# Changing a nanobody against a DUF218 domain-containing protein

The target was a bacterial DUF218 domain-containing protein.

Target sequence: MNSRDIDQLAKKIWDYHLMRQPLKKADYIFVLCSNDLRVAEYAAKLYQDGWAPKIIFSGNRGSLTNTWPEPEAEKFAQIAIREGVPEKDIIKEPNATNTGENVAFTRKLFQDKDLAIGSLIALQKPFMERRAYATIKKLWPEIDFVVSSPPISYENYPNEILDKEYLINTMVGDLQRLQLYPLKGFIVPQPIPKDVWDAYEKLVQAGFTKHLVVQS

Starting nanobody, numbered sequentially along the chain: QVQLVESGGGMVQPGGSLRLSCAASGFTTDDSTMSWVRRAPGKGPEWVSVIFPGGFFTSYADSVEGRFTISRDNAKNTLYLQMNSLKPEDTALYYCARLEFDDGDELQEYWGQGTQVTVSS

Folding the sequences together gives this model.
């Protein structure tokens, strides 16, 4: 399978992961932090454009950020402050180590602080929009929200830190999770079109298996 | 070293109740997503219930909702499954598990050995 064939399959999965929800004004921008600092920059831009008056950053460390001197939420907050978001408009949830905890701990933090909250713009990496959506629907079903991500194309997403092999392996593993996680009660089910699942199978056969769930 | 040890299984008549326990060591259950999973004879694993860190959110499979209750005793580091109104189709080997979300990491799943629940008249 040549590089052009791999890109055609990967882009089908990339496009499937995008929810393509229009933005709407919300009470908070809710950032599910990660290893991609461009999401922090996007959060700051949405704040500056008036989409929400406050931002909450949620995240401690995952495998790709385990060497960071501070939690993901702190790093993302520093970026937003540098981009001009006042510290008083930022809340940090620095303990979550996965997507489920991002949602569960943020919901608990608002309850503990007695904060009224009606709506969110949830932010994640582009190829994680669908799993973030499905997780919020499962664990916080009463919240009004849309999901969004930095407007970066498949072709432009790789950089010196997050290369193309990382991107394809991660998207393939995330699609597997969309199939497996409803069965574990972690997310609401997401329909997976046959052509998207066929692309998944071909990429797995081609060796993009580094982020598959190990089942046995 | 992480260990999960289930107990409390047994034989019960339809309509009866049992409470399963899962004693955990090597980690704090309140910091983890904990699940009950069952395997009926000749079938694959079926998720039963999940409790999230802090215990403020729980979820159940449709087949057990309203009959089963997952809970946690943090002082004993122990997970429970209260099973009421048991039916023959609840007959299975019940596992306690630490099954976590991941964000592209390889996750280590941890499973107990299971405890048998048999519902028959």
């Amino acid at each position: 399978m040549n590089s052009r064939d791999i890109d055609q399959l990967a882009k089908k999965i990339w496009d499937y992961h995008l929810m393509r929800q229009p933005l709407k004004k919300a009470d908070y921008i809710f950032v599910l932090c990660s290893n991609d600092l461009r999401v922090a920059e996007y959060a700051a831009k949405l704040y500056q454009d008036g989409w929400a008056p406050k931002i909450i950053f949620s995240g401690n460390r995952g495998s790709l950020t385990n060497t960071w001197p501070e939690p993901e939420a702190e790093k993302f907050a520093q970026i937003a402050i540098r981009e001009g978001v006042p510290e008083k408009d930022i809340i940090k949830e620095p303990n979550a180590t996965n997507t489920g905890e991002n949602v569960a701990f943020t919901r608990k933090l608002f309850q503990d602080k007695d904060l009224a909250i009606g709506s969110l713009i949830a932010l994640q990496k582009p190829f994680m929009e669908r799993r973030a959506y499905a997780t919020i629907k499962k664990l916080w079903p009463e919240i009004d929200f849309v999901v969004s991500s930095p407007p970066i194309s498949y072709e432009n997403y790789p950089n010196e830190i997050l290369d193309k092999e990382y991107l394809i392996n991660t998207m393939v593993g995330d699609l597997q999770r969309l199939q497996l996680y409803p069965l574990k009660g972690f997310i609401v089910p997401q329909p997976i079109p046959k052509d998207v699942w066929d692309a998944y199978e071909k990429l797995v056969q081609a060796g993009f298996t580094k982020h598959l769930v190990v089942q046995s | 070293q992480v260990q999960l040890v289930e107990s409390g299984g047994g034989m019960v008549q339809p309509g009866g109740s049992l409470r399963l326990s899962c004693a955990a060591s090597g980690f704090t259950t309140d910091d983890s997503t904990m699940s009950w999973v069952r395997r009926a004879p000749g079938k694959g694993p079926e998720w039963v219930s999940v409790i999230f860190p802090g215990g403020f959110f729980t979820s159940y499979a449709d087949s057990v909702e309203g009959r089963f209750t997952i809970s946690r005793d943090n002082a004993k580091n122990t997970l429970y499954l209260q099973m009421n109104s048991l039916k023959p189709e609840d007959t299975a080997l019940y596992y306690c598990a630490r099954l976590e979300f991941d964000d592209g990491d390889e996750l280590q799943e941890y499973w107990g050995q299971g405890t048998q629940v048999t519902v028959s008249s």

All structures and outcomes here were computed rather than measured.

## Round 1: Glu100Ile and Phe101Gln

The prediction for Glu100Ile with Phe101Gln placed the pair below the starting nanobody, which remained the working design. Both positions lay in CDR3, the binder's third binding loop. Glu100 had sat near the target's like-charged Glu101, while Phe101 had nestled against target residues Asn98, Gly100, Thr135, Tyr181 and Phe186.

The variant could not be placed reliably on the target. Losing the ring may have outweighed any relief of repulsion, but the two effects were not separated.

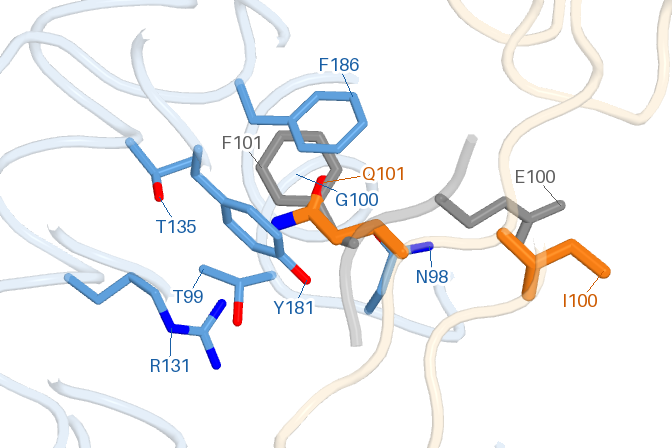
Glu100Ile and Phe101Gln, with old side chains in gray, new ones in orange, and target residues including Thr135, Tyr181 and Phe186 in blue. Each close-up shows one of several predicted models, with close polar atoms joined by dashes; the text counts only contacts that most of the models share.

## Round 2: Gly104His

When it came to Gly104His in CDR3, predicted binding got worse. The glycine backbone had hydrogen-bonded to the target's His211, and the variant had no dependable binding geometry. Glycine has no side chain, so a rigid ring may have been hard to accommodate in its place. The change was dropped.

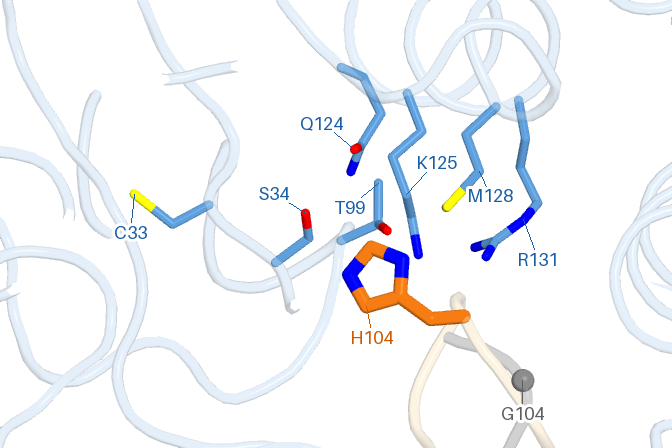
Gly104His laid onto the earlier design's pose, with target residues including Gln124, Lys125 and Met128.

## Round 3: Phe52Trp and Phe101Asn

Phe52Trp and Phe101Asn, applied together, yielded a looser predicted binder and were set aside. Phe52, in CDR2, had rested against the target's Leu139. Tryptophan enlarged that ring, while asparagine replaced the broad packing face of the binder's Phe101 with a small polar group. No trustworthy complex emerged, and either change could have been responsible.

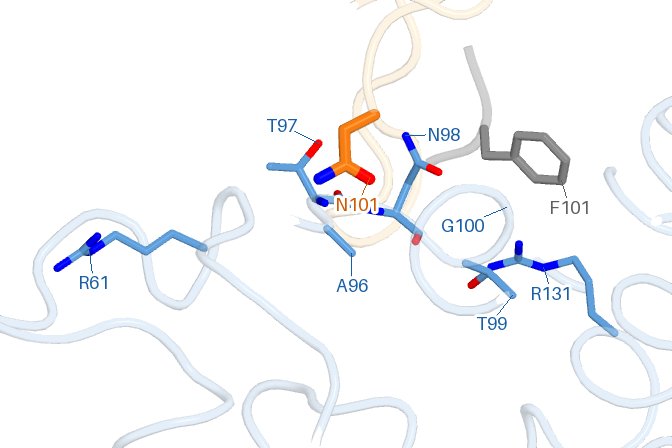
Phe101Asn laid onto the earlier design's pose, with target residues including Asn98, Gly100 and Arg131.

## Round 4: Gly104Glu

With Gly104Glu, modelled binding was essentially unaffected. The backbone hydrogen bond moved from the target's His211 to its Arg177, although the glutamate still leaned on His211. The binder's Asp103 also gained a hydrogen bond to target Ser63. The position evidently tolerated a flexible side chain without profiting from it, and glycine stayed.

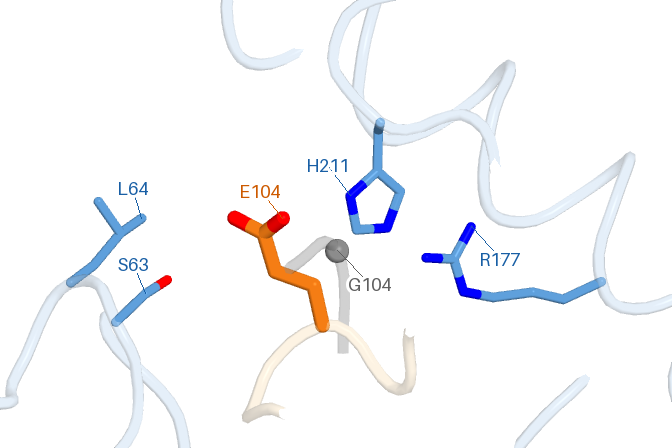
Gly104Glu with target residues Ser63, Leu64, Arg177 and His211.

## Round 5: Asp103Tyr

The call for Asp103Tyr was that predicted binding fell sharply. This CDR3 aspartate had formed a salt bridge, a close pairing of opposite charges, with the target's Arg131. Tyrosine removed the charge and added bulk, either of which might explain why the variant found no convincing placement. Aspartate was retained.

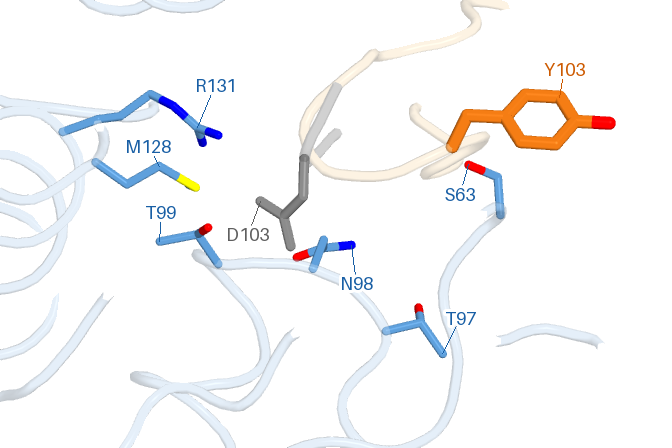
Asp103Tyr laid onto the earlier design's pose, with target residues including Thr99, Met128 and Arg131.

## Round 6: Phe56Tyr and Gly104Gln

The variant carrying Phe56Tyr and Gly104Gln was predicted to bind about as well as the working design. In CDR2, Tyr56 kept phenylalanine's contact with target Lys108 and also reached target Phe105. In CDR3, the backbone at position 104 again traded the target's His211 for Arg177.

The binder's Asp103 gained a hydrogen bond to target Ser63, and its Asp105 met target Thr99. These additions brought no net benefit, so neither change was kept.

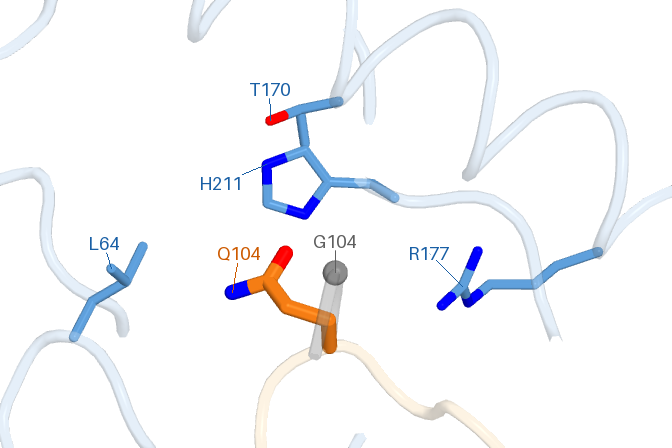
Gly104Gln with target residues Leu64, Thr170, Arg177 and His211.

## Round 7: Phe101Ile and Asp105Gly

Modelling of Phe101Ile with Asp105Gly put the pair below the working design, and both were discarded. Isoleucine remained hydrophobic but lacked the flat ring that had met the target's Tyr181 and Phe186. The binder's Asp105 had bonded to target Arg177 through its backbone, which glycine could also do in principle, though perhaps with a floppier loop. The variant's placement was too uncertain to distinguish these effects.

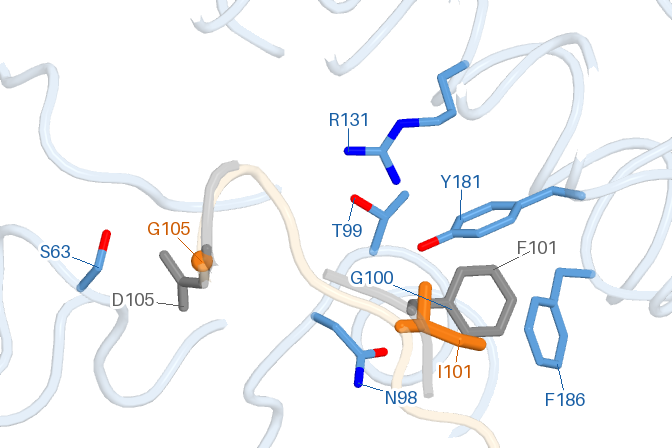
Phe101Ile and Asp105Gly with target residues including Ser63, Tyr181 and Phe186.

## Round 8: Asp103Gln

As for Asp103Gln, computed binding got worse, and the change was dropped. Glutamine can make hydrogen bonds but cannot replace the salt bridge to target Arg131. As with tyrosine, no reliable complex was found, suggesting that this position favored a short, negatively charged side chain.

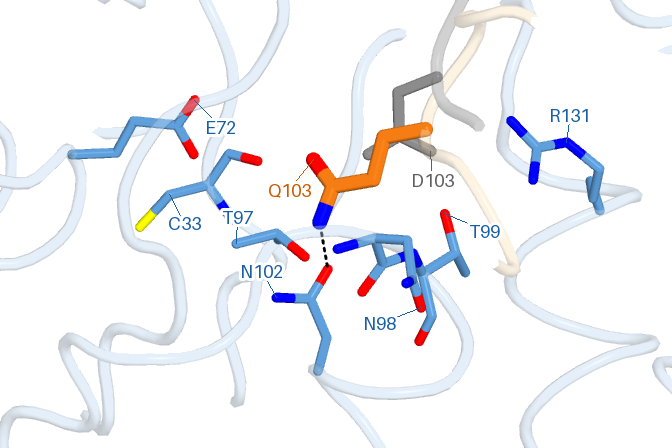
Asp103Gln with target residues including Thr99, Asn102 and Arg131.

## Round 9: Pro53Trp

Pro53Trp, applied to CDR2, yielded a binder expected to hold more loosely. Proline had fitted against the target's Glu101 and Phe105, whereas tryptophan's contacts could not be established. Proline is compact and restrains the backbone, so the swap may have disturbed both fit and loop shape. Proline stayed.

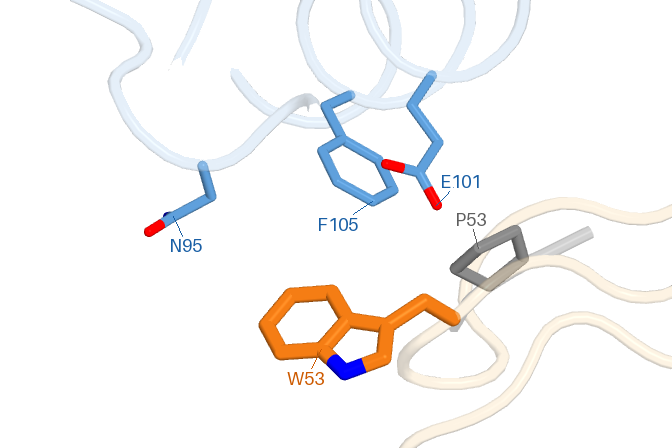
Pro53Trp with target residues Asn95, Glu101 and Phe105.

## Round 10: Phe101Ile and Gly104Asn

On the matter of Phe101Ile with Gly104Asn, predicted binding suffered, and neither was adopted. The pair removed the ring beside target Tyr181 and Phe186 and replaced the glycine bonded to target His211, leaving no well-defined complex. Every variant lacking a ring at binder position 101 had fared worse, although each had also carried a second change.

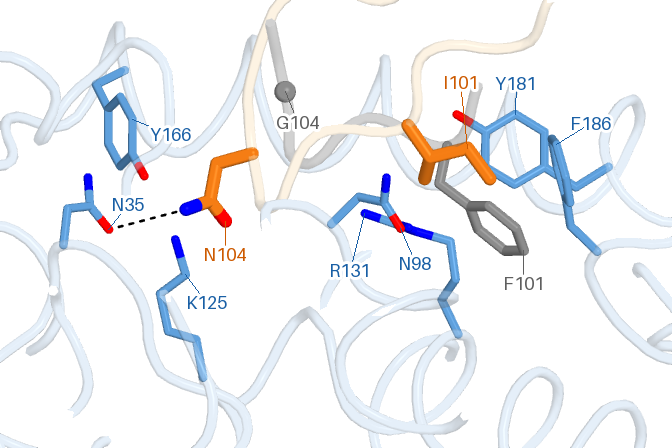
Phe101Ile and Gly104Asn with target residues including Lys125, Tyr181 and Phe186.

## Round 11: Glu106Asp

For Glu106Asp, the call was a large rise in predicted binding, and this variant became the working design. The CDR3 glutamate had made no lasting contact with the target, whereas aspartate lay against target Val214. Elsewhere, the binder's framework Trp47 gained contact with target Lys138, and its Asp103 hydrogen-bonded to the backbone of target Thr99.

Aspartate keeps glutamate's charge but is one methylene group shorter. The gains at other positions suggested that this shortening helped the loop, and with it the nanobody, settle more snugly.

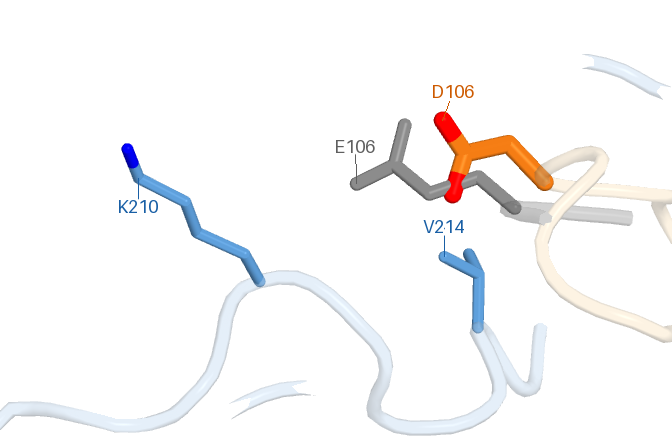
Glu106Asp with target residues Lys210 and Val214.

## Round 12: Phe57Val and Phe101Tyr

The variant with Phe57Val and Phe101Tyr was a stronger predicted binder than the working design, and both changes were carried forward. Tyr101 preserved the old ring's packing and added target Thr99. It also hydrogen-bonded to the target's Arg131 and Thr135 and, through its backbone, to Asn98. In CDR2, the smaller Val57 kept contact with target Ala104 and Leu139 but no longer reached Arg107.

Among other shifts, the binder's Phe56 picked up that arginine and its Thr33 met target Phe186, while its Asp102 lost a salt bridge to target Arg177. Tyrosine's ring and hydroxyl plausibly suited a site with both aromatic and polar walls, but neither change was tested alone.

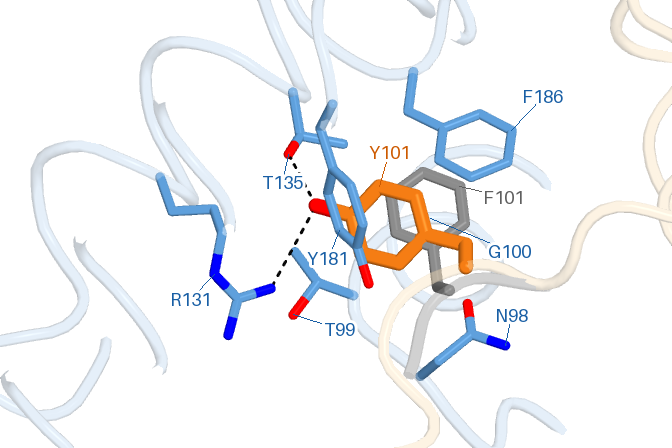
Phe101Tyr with target residues including Asn98, Arg131, Thr135 and Phe186.

## Round 13: Gly104His

The computation for Gly104His placed it far below the updated working design, so glycine stayed. Glycine had only grazed the target's Arg177 and His211, while histidine pressed against target Leu64. That contact did not explain the loss. Since glutamate and glutamine had been tolerated earlier, histidine's rigid ring may have been the difficulty.

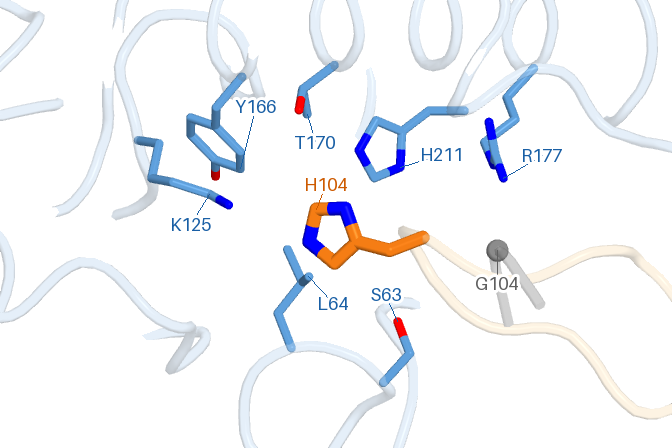
Gly104His with target residues including Leu64, Arg177 and His211.

## Round 14: Thr33Ile

When it came to Thr33Ile in CDR1, predicted binding stayed about where it was. Both branched side chains touched target Phe186, suggesting that threonine's hydroxyl mattered little. The binder's Leu99 also reached Phe186 and its Asp102 regained the bridge to target Arg177, but its Pro53 lost contact with target Glu101. The change was not kept.

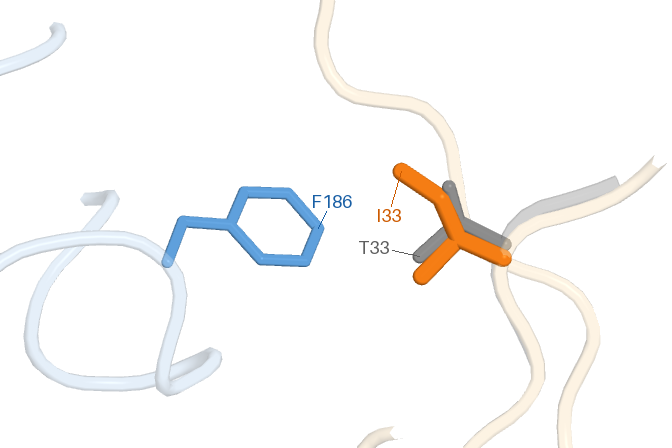
Thr33Ile with target residue Phe186.

## Round 15: Phe52Tyr

Phe52Tyr yielded a binder predicted to be roughly equivalent to the working design, which was retained. Either ring lay against the target's Gly100, Ala104 and Leu139, and the added hydroxyl found no evident partner. The binder's Asp102 recovered its salt bridge, but its Glu100 approached the like-charged target Glu101, and its Thr33 and Pro53 lost some packing.

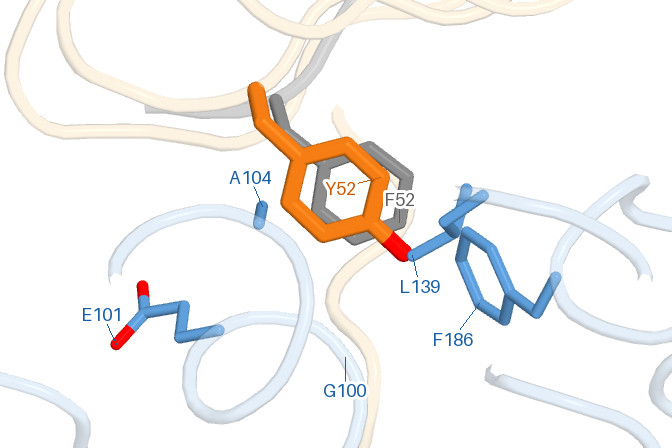
Phe52Tyr with target residues including Gly100, Ala104 and Leu139.

## Round 16: Gly55Thr

With Gly55Thr in CDR2, modelled binding suffered badly, and the change was rejected. Glycine had made no consistent contact, whereas threonine touched the target's Ala104, Phe105 and Lys108. However, the binder's neighboring Phe56 lost its hold on target Arg107, Lys108 and Gln111. Threonine may have crowded out that ring or reshaped the turn that presented it.

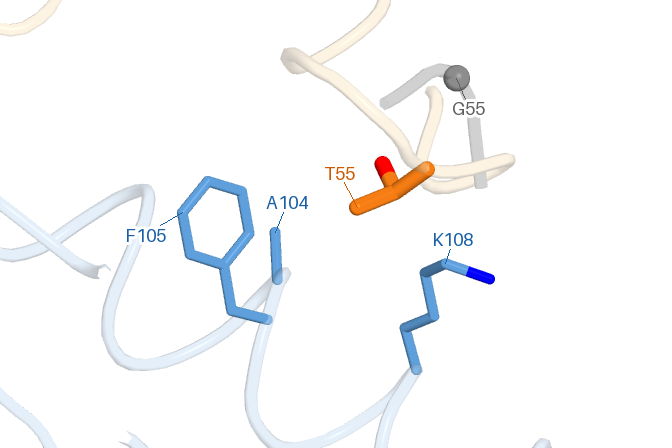
Gly55Thr with target residues Ala104, Phe105 and Lys108.

## The final design and what this target wants

The best design came from round 12 and carried Phe57Val, Phe101Tyr and Glu106Asp. It was predicted to bind far better than the starting nanobody, with a confidently modelled interface.

Final sequence: QVQLVESGGGMVQPGGSLRLSCAASGFTTDDSTMSWVRRAPGKGPEWVSVIFPGGFVTSYADSVEGRFTISRDNAKNTLYLQMNSLKPEDTALYYCARLEYDDGDDLQEYWGQGTQVTVSS

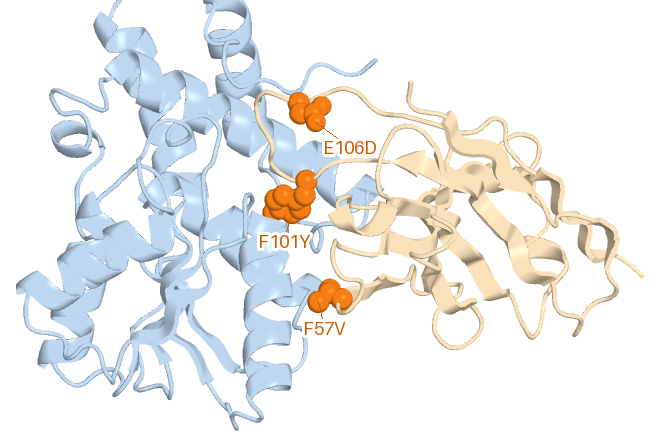
The whole final complex, with the target in pale blue, the binder in pale orange and the side chains that differ from the start as orange spheres.

In CDR3, the predictions favored an aromatic residue at binder position 101, with tyrosine both packing against target Tyr181 and Phe186 and hydrogen-bonding to target Arg131 and Thr135. They also favored short, acidic aspartates at 103 and 106, although neither was among the final model's main contacts. The binder's Asp102 backbone bonded to target Tyr181, its Leu107 lay against target Val213, and its Glu109 paired with target Lys184.

Outside CDR3, the favored surface was largely hydrophobic. The binder's Phe52 and Val57 covered target Ala104 and Leu139, its compact Pro53 met target Glu101 and Phe105, and its Phe56 lay along target Arg107, Lys108 and Gln111. Framework Trp47 spanned target Lys138, Lys184 and Gly185. Tyrosine at binder position 52 and isoleucine at 33 were tolerated without gain.

The predictions argued against removing the binder's ring at 101 or its charge at 103, and against tryptophan at 53, threonine at 55 or histidine at 104. They favored leaving those small loop residues in place, even where a larger side chain could touch more of the target.